The starting design is a 71-residue, three-helix minibinder. Its target is a SET domain-containing protein-lysine N-methyltransferase from a Leptospiraceae bacterium, possibly a single domain of the full protein. Every structure described here, and every gain, loss or lack of change in binding, is estimated by computation rather than measured.

Target sequence: MKFDSEFLSKVQSESYVSPSVERRDTPGKGVGLFAVKSIKKNEIVSISGGIVLPTHTWETIKEGFGDYAYSIHDDFLIVPINPGDPSDDWRMNHCCEPNCGVKGQIIFVALRDIEIGEELTFDYAMTESDPGYGMTLYCDKPTCRKRFSGDDWKNESIQKKYEGYFSSYIQEKINSIK

Starting binder sequence: SEEARKKVEEVVKYFKKLAELQGPQLNIPIVKEAFRKFLLVNVQAAFPVLPGDPEYEDVKKLADEILDELV

Backbone model:
Amino acid sequence: MKFDSEFLSKVQSESYVSPSVERRDTPGKGVGLFAVKSIKKNEIVSISGGIVLPTHTWETIKEGFGDYAYSIHDDFLIVPINPGDPSDDWRMNHCCEPNCGVKGQIIFVALRDIEIGEELTFDYAMTESDPGYGMTLYCDKPTCRKRFSGDDWKNESIQKKYEGYFSSYIQEKINSIK
Amino acid sequence: SEEARKKVEEVVKYFKKLAELQGPQLNIPIVKEAFRKFLLVNVQAAFPVLPGDPEYEDVKKLADEILDELV
């Protein structure tokens, strides 16, 4: 399914993004999302917006969206209204030692207190479950697992590490295998 | 219009599931407002009208009515 990004950008804002965070371009590392105020555990950082599309349409449209899509259910995903200028929440990077997690399905929160200057990150395992989805990870942490897989939510240590911070549909999957 | 109704009904299907998955946080005012905007932009993607077009207020009113049913 196609939609008119230019039209929609004129008529609606995309996501809610907390004034406590801002997008920064770090030379040599790319763009990330950073705290400009202290953020307390469970404080809302963003509430996702964009266009909901059936997962099966992804192959037809993915060239226009690059890396900007994430799953909100097995059957549908979100893409930004305008991939050329997405709202700041789309700039949150993956980390295997994240400081953000999910409450419900589309709300991103701090999973611990976050200090000014920290980069905001989450773990793709909190939202992604397609077994065919995999990627190399570049989070520069000693504990980086080097590879993300859509099966990572099945890992018991990951389940315990992020308890209470998986998206609802992923949590339902975790519950179904116990 | 009939075509607009059918396309909006598909959007409603997705958003009913999203509301179920989001759960009670949807009643928090900032979350509800963000969800309303999210729903509206998806309705507009399915049936594109500009502010000022005769159908714009009808599409927006329909989206608002759908949100009230979801909450």
């Amino acid at each position: 399914m196609k939609f008119d990004s230019e039209f929609l950008s004129k008529v609606q804002s995309e996501s809610y993004v907390s004034p406590s965070v801002e997008r920064r371009d770090t030379p040599g590392k790319g763009v990330g999302l950073f705290a400009v105020k202290s953020i307390k555990k469970n404080e809302i950082v963003s509430i996702s917006g964009g266009i909901v599309l059936p997962t099966h349409t992804w192959e037809t449209i993915k060239e226009g969206f690059g890396d900007y899509a994430y799953s909100i259910h097995d059957d549908f995903l979100i893409v930004p209204i305008n991939p050329g200028d997405p709202s700041d929440d789309w700039r949150m990077n993956h980390c295997c030692e994240p400081n953000c997690g999910v409450k419900g399905q589309i709300i991103f929160v701090a999973l611990r207190d976050i200090e000014i200057g920290e980069e905001l990150t989450f773990d793709y395992a909190m939202t992604e479950s397609d077994p065919g989805y995999g990627m190399t990870l570049y989070c520069d942490k000693p504990t980086c697992r080097k590879r993300f897989s859509g099966d990572d939510w099945k890992n018991e240590s990951i389940q315990k590490k992020y308890e209470g911070y998986f998206s609802s549909y992923i949590q339902e999957k975790i519950n179904s295998i116990k | 219009s009939e075509e607009a109704r059918k396309k909006v009904e598909e959007v409603v299907k997705y958003f009913k599931k999203l509301a179920e998955l989001q759960g009670p946080q949807l009643n928090i005012p900032i979350v509800k407002e963000a969800f309303r905007k999210f729903l509206l932009v998806n309705v507009q993607a399915a049936f594109p009208v500009l502010p000022g077009d005769p159908e714009y207020e009808d599409v927006k009113k329909l989206a608002d009515e759908i949100l009230d049913e979801l909450v």

The binder lays its first two helices against a largely nonpolar surface. In helix 1, Y14 rests on target V52, P54 and F76, with F15 also on V52 and K17 on target H73 and F76. Binder L18 meets target I72, Q105 and I106, L21 reaches target S168 and Y169, and Q22 hydrogen-bonds to the target backbone at K103, Q105 and I106.

In helix 2, V31 sits on target I47 and I107, F38 covers target G49, G50, V52, I78 and I106, and N42 hydrogen-bonds to the target backbone at G50 and V52. The following loop brings binder P48 and L50 against target F7.

Each step modifies the parent sequence, the best design up to that point. Replacements always refer to the binder.

## Step 1: L40Y and Y56H

L40Y in helix 2 and Y56H in helix 3 are together predicted to impair binding severely. Neither original residue has a stable contact with the target, and the variant cannot be placed reliably, so contacts offer no explanation. The replacements may disturb the binder's own helix packing. The starting design remains the parent.

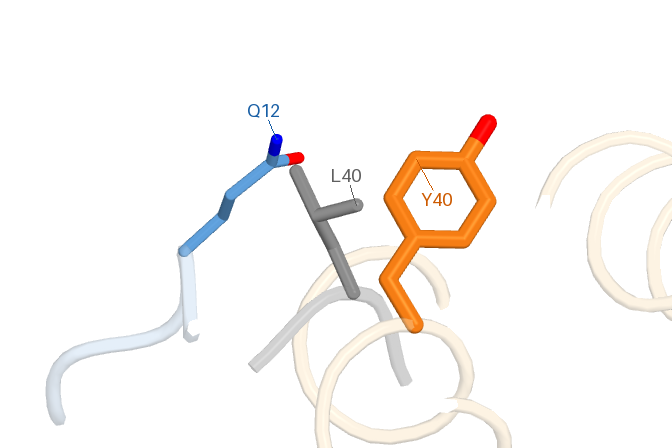
L40Y near target Q12, with the old side chain gray, the new one orange and the target blue, as in all the close-ups. Each close-up shows one of several predicted models, with close polar atoms joined by dashes; the text follows the consensus of the predictions, so the two can differ.

## Step 2: P48W and V49M

The loop replacements P48W and V49M are predicted to be strongly deleterious. In the parent, P48 lies against target F7 and V49 only grazes it, while the variant has no dependable binding mode. Two larger side chains may be hard to accommodate in this loop. Neither is kept.

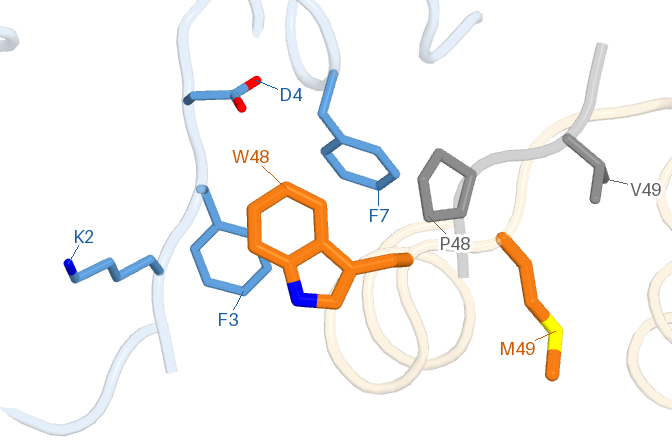
P48W and V49M with target K2, F3, D4 and F7.

## Step 3: Y14W, K37Y and V41Y

Combining Y14W in helix 1 with K37Y and V41Y in helix 2 is predicted to impair binding greatly. Binder Y14 originally covers target V52, P54 and F76, K37 brushes target S13, and V41 meets target I81. The variant's position on the target is uncertain. Added aromatic bulk could crowd the interface, though no single replacement can be blamed, and all are dropped.

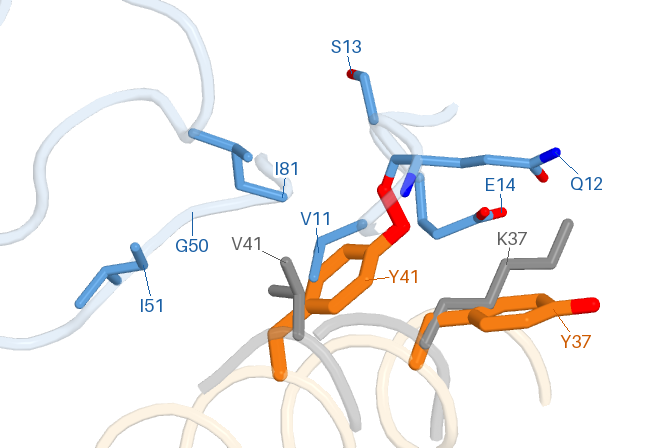
V41Y and K37Y beside target V11 to E14, G50, I51 and I81.

## Step 4: Q25E and L67F

Q25E, in the loop after helix 1, and L67F, in helix 3, are predicted to improve binding. The glutamate leans on target I107 just as the glutamine does, and position 67 makes no lasting target contact with either side chain. A negative charge near target K103 or better packing inside the binder might help, but the contacts establish neither. Both replacements enter the parent sequence.

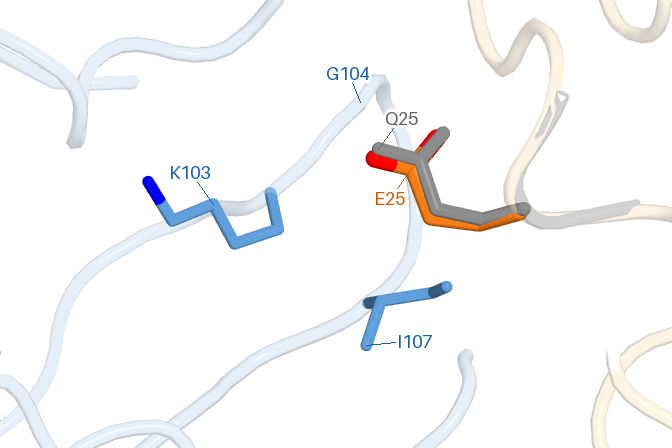
Q25E with target K103, G104 and I107.

## Step 5: K13F, P48K and E69R

Together, K13F in helix 1, P48K in the loop and E69R in helix 3 are predicted to be beneficial. Binder P48 has only a marginal contact with target F7 in this parent, and none of the new side chains engages the target consistently. The source of the gain is therefore unclear, although proline is evidently dispensable at position 48. All three are carried forward.

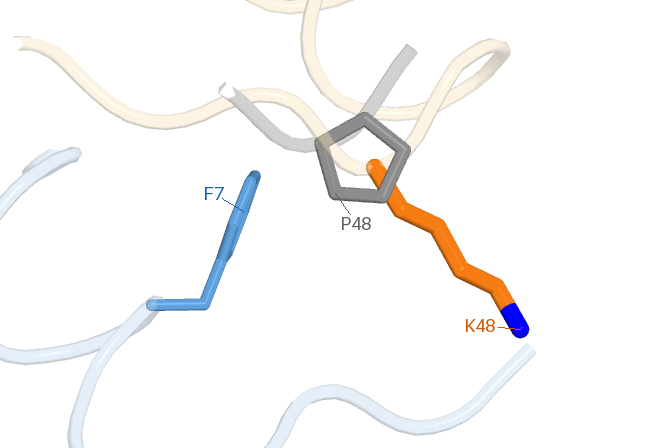
P48K next to target F7.

## Step 6: Y14W and F15N

Y14W and F15N, neighbours in helix 1, are predicted to impair binding. The tryptophan keeps the tyrosine's contacts with target V52, P54 and F76, but the asparagine gives up the phenylalanine's contact with V52. Binder K17 also loses target H73, and F38 loses target I106, despite some new packing by the loop.

A small polar side chain is plausibly a poor cover for the target's valine, though the tryptophan may share responsibility. The parent sequence stands.

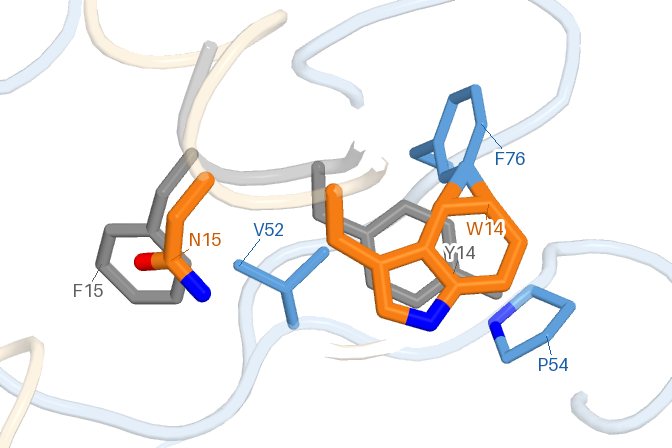
Y14W and F15N against target V52, P54 and F76.

## Step 7: L21F and Q44R

With L21F in helix 1 and Q44R in helix 2, the predicted effect is strongly deleterious. Binder F21 retains the leucine's packing on target Q105, S168 and Y169 and its backbone hydrogen bond to S168, and it also reaches target E172. Position 44 only skims target F7 and V11 either way.

Elsewhere, binder V41 loses target V11, while K48 gains a salt bridge to target D4. These changes do not account for so large a setback. Both replacements are discarded.

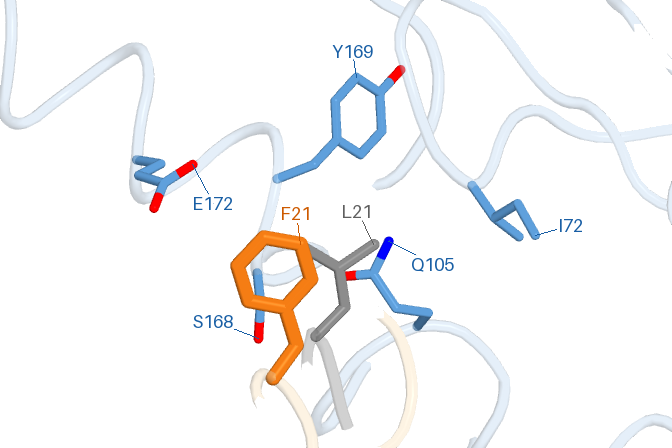
L21F among target I72, Q105, S168, Y169 and E172.

## Step 8: V31K

On its own, V31K in helix 2 is predicted to impair binding severely. The valine nestles against target I47 and I107, and with lysine there no reliable complex emerges. The likely reason is that a long, charged side chain is forced against two isoleucines, which cannot compensate for its lost hydration. Valine stays.

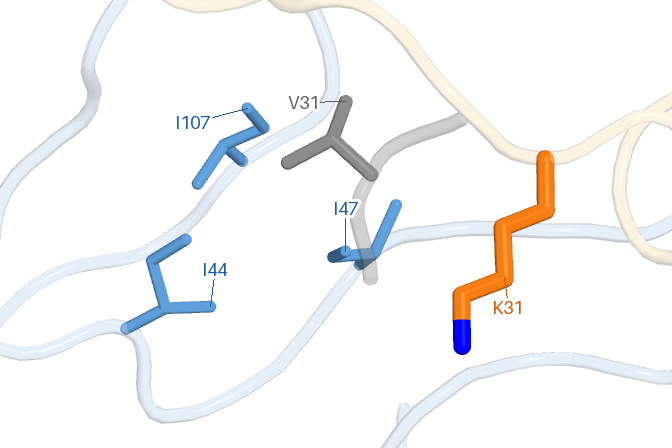
V31K, with the variant overlaid on the earlier design's pose, near target I44, I47 and I107.

## Step 9: Y14F, L21D and F35W

Y14F and L21D in helix 1, joined by F35W in helix 2, are predicted to be deleterious. Binder F14 keeps target V52 and F76 but trades P54 for I72, and W35 firms up a faint contact with target I106. Binder D21 preserves the backbone bond to target S168 and hydrogen-bonds to Q105, but loses Y169 and sits close to the like-charged target E172.

Binder K17 forms a salt bridge with that glutamate while leaving target H73 and F76, and F15 leaves target V52. Charge repulsion and lost nonpolar packing may outweigh the additions. The parent is unchanged.

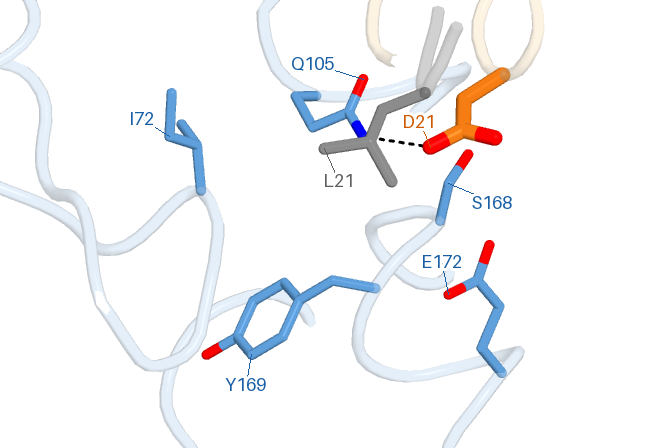
L21D with target I72, Q105, S168, Y169 and E172.

## Step 10: F15W and V41L

The pairing of F15W in helix 1 with V41L in helix 2 is predicted to impair binding. The leucine adds target G50 and I51 to the valine's contacts with V11 and I81. The tryptophan, however, fails to hold target V52, and binder K17 again loses target H73.

Since both a smaller and a larger residue at position 15 lose V52, phenylalanine may have the shape this spot needs, although neither is tested alone. The pair is not adopted.

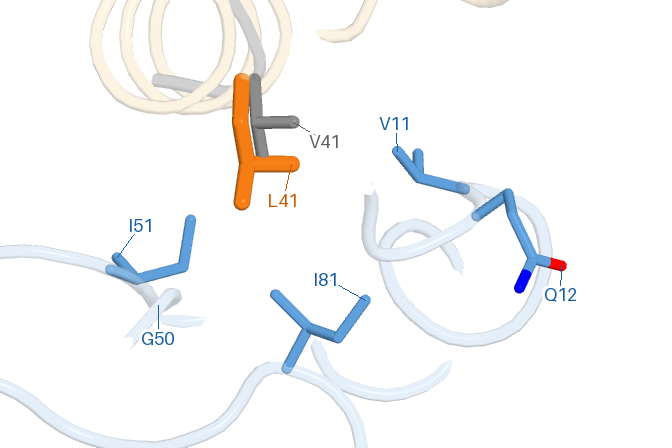
V41L with target V11, Q12, G50, I51 and I81.

## Step 11: E25M, I30A and F38Y

E25M in the first loop, with I30A and F38Y in helix 2, is predicted to be highly deleterious. The methionine keeps target I107 and adds K103, while the alanine loses target Y16 and merely brushes I47. Binder Y38 holds target G49 and I106 but no longer packs against G50, V52 or I78.

The added hydroxyl may fit poorly in this nonpolar site, and the shortened residue 30 could add to the cost. None of the three is retained.

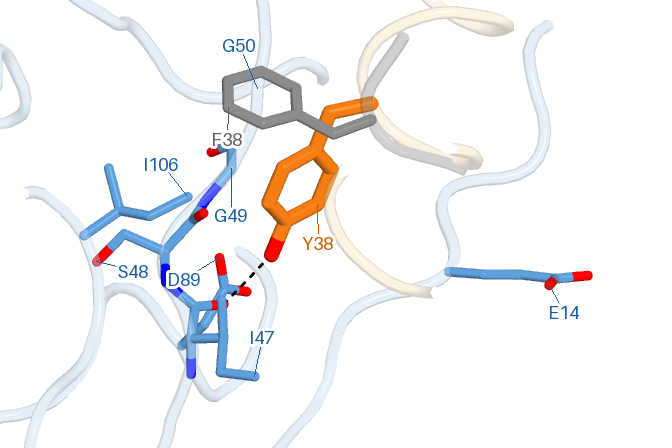
F38Y with target E14, I47 to G50, D89 and I106.

## Step 12: Y14E, L18T and L21V

Three helix 1 replacements, Y14E, L18T and L21V, are predicted to impair binding sharply. Binder residue 14 leaves target V52, P54 and F76 for I72, H73 and a hydrogen bond to Q105. Residue 18 moves from target I72 to G104 and also bonds to Q105, while residue 21 exchanges target Q105, S168 and Y169 for G104.

Binder Q22 loses its bond to the target Q105 backbone as well. Stripping away nonpolar bulk appears to let the helix slide, and the new polar contacts seem insufficient compensation. The parent sequence is kept.

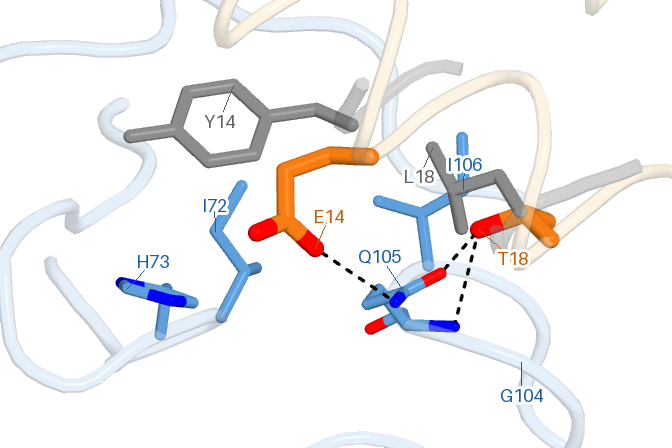
Y14E and L18T, with the old binder overlaid on the new pose, near target I72, H73 and G104 to I106.

## Step 13: I30T

I30T in helix 2 is predicted to be neutral. Threonine rests on target Y16 as isoleucine does. Both branch at the beta carbon, which may suffice for a contact that alanine loses in step 11. With no clear gain, the parent keeps isoleucine.

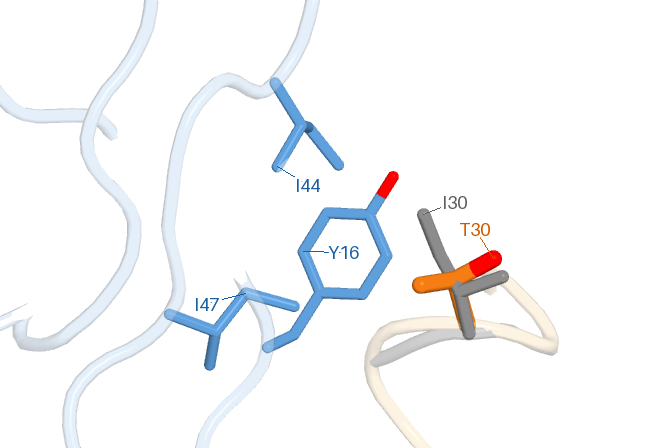
I30T near target Y16, I44 and I47.

## Step 14: K17Q, N42I and L50K

K17Q in helix 1, N42I in helix 2 and L50K in the loop are jointly predicted to be very deleterious. In the parent, K17 lies on target H73 and F76, N42 bonds to the target backbone at G50 and V52, and L50 meets target E6, F7 and K10. The variant yields no trustworthy placement.

Isoleucine cannot make asparagine's side-chain hydrogen bonds, and lysine at position 50 could be repelled by target K10. Either might contribute, and the whole set is rejected.

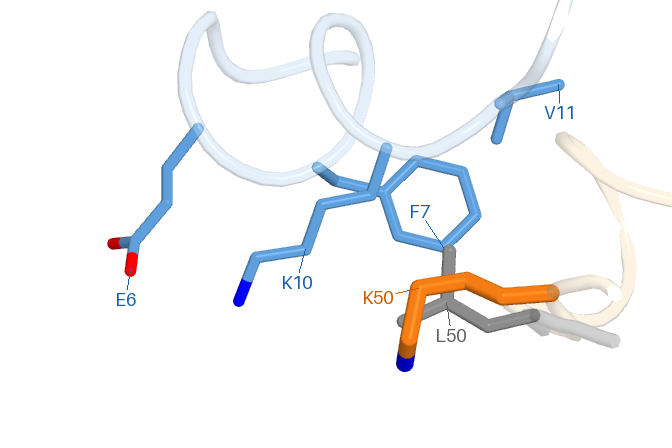
L50K with target E6, F7, K10 and V11.

## Step 15: A34E

A34E in helix 2 is predicted to improve binding. Alanine touches only target I47, whereas glutamate keeps that contact and extends to target Y16. Its methylene groups probably supply the packing, leaving the charged tip free to face water.

Elsewhere, binder I30 gains target I47, Q44 hydrogen-bonds to target Q12 and K48 settles on target F3, while V41 loses target V11 and L50 loses target K10. The replacement is kept.

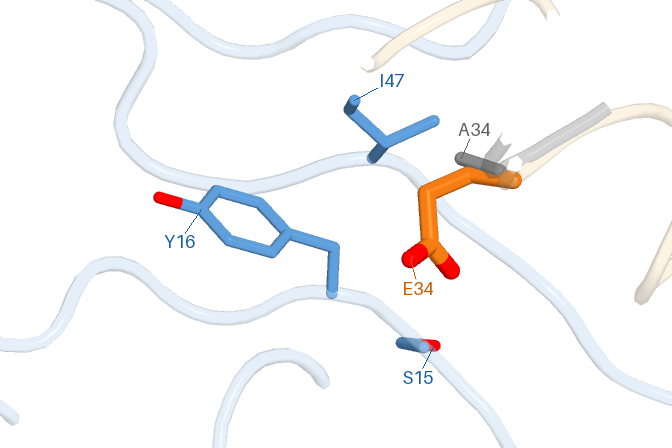
A34E with target S15, Y16 and I47.

## The final design

The best design overall carries K13F, Q25E, A34E, P48K, L67F and E69R. It is predicted to bind far better than the starting design, with a confidently modelled interface.

Final binder sequence: SEEARKKVEEVVFYFKKLAELQGPELNIPIVKEEFRKFLLVNVQAAFKVLPGDPEYEDVKKLADEIFDRLV

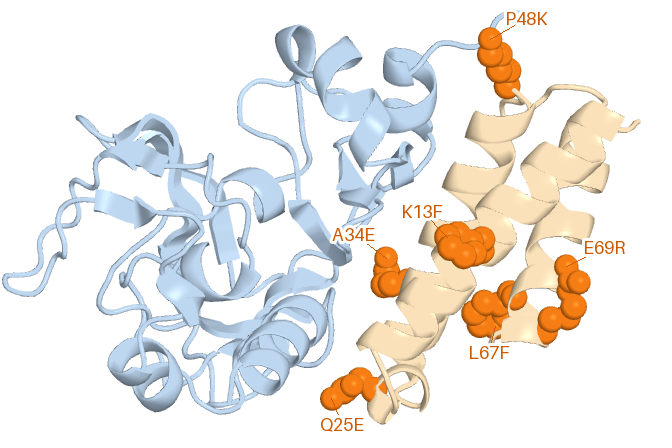
The whole final complex, with the target pale blue, the binder pale orange and side chains that differ from the start as orange spheres.

## What this target wants

The predictions favor preserving the nonpolar center of the interface. That means aromatic binder residues Y14 and F15 over target V52, F38 across target G49, G50, V52, I78 and I106, and a compact hydrophobic V31 against target I47 and I107. Leucines at binder positions 18 and 21 suit the area around target Q105, while K17 covers target H73 and F76. The amides of binder Q22 and N42 bond to the target backbone and look worth keeping, though neither is tested alone.

There is more latitude around this center. Glutamate at binder position 34 is the only replacement predicted to be beneficial in isolation, and position 30 accepts threonine. Glutamate at 25 and lysine at 48 belong to favorable combinations, as do changes at 13, 67 and 69, away from the interface.

The clearest thing to avoid is lysine at binder position 31. On the weaker evidence of combined replacements, the predictions also disfavor resizing F15, adding a hydroxyl to F38, placing an acid at position 21 beside target E172, and exchanging helix 1's large nonpolar contacts for smaller or polar ones.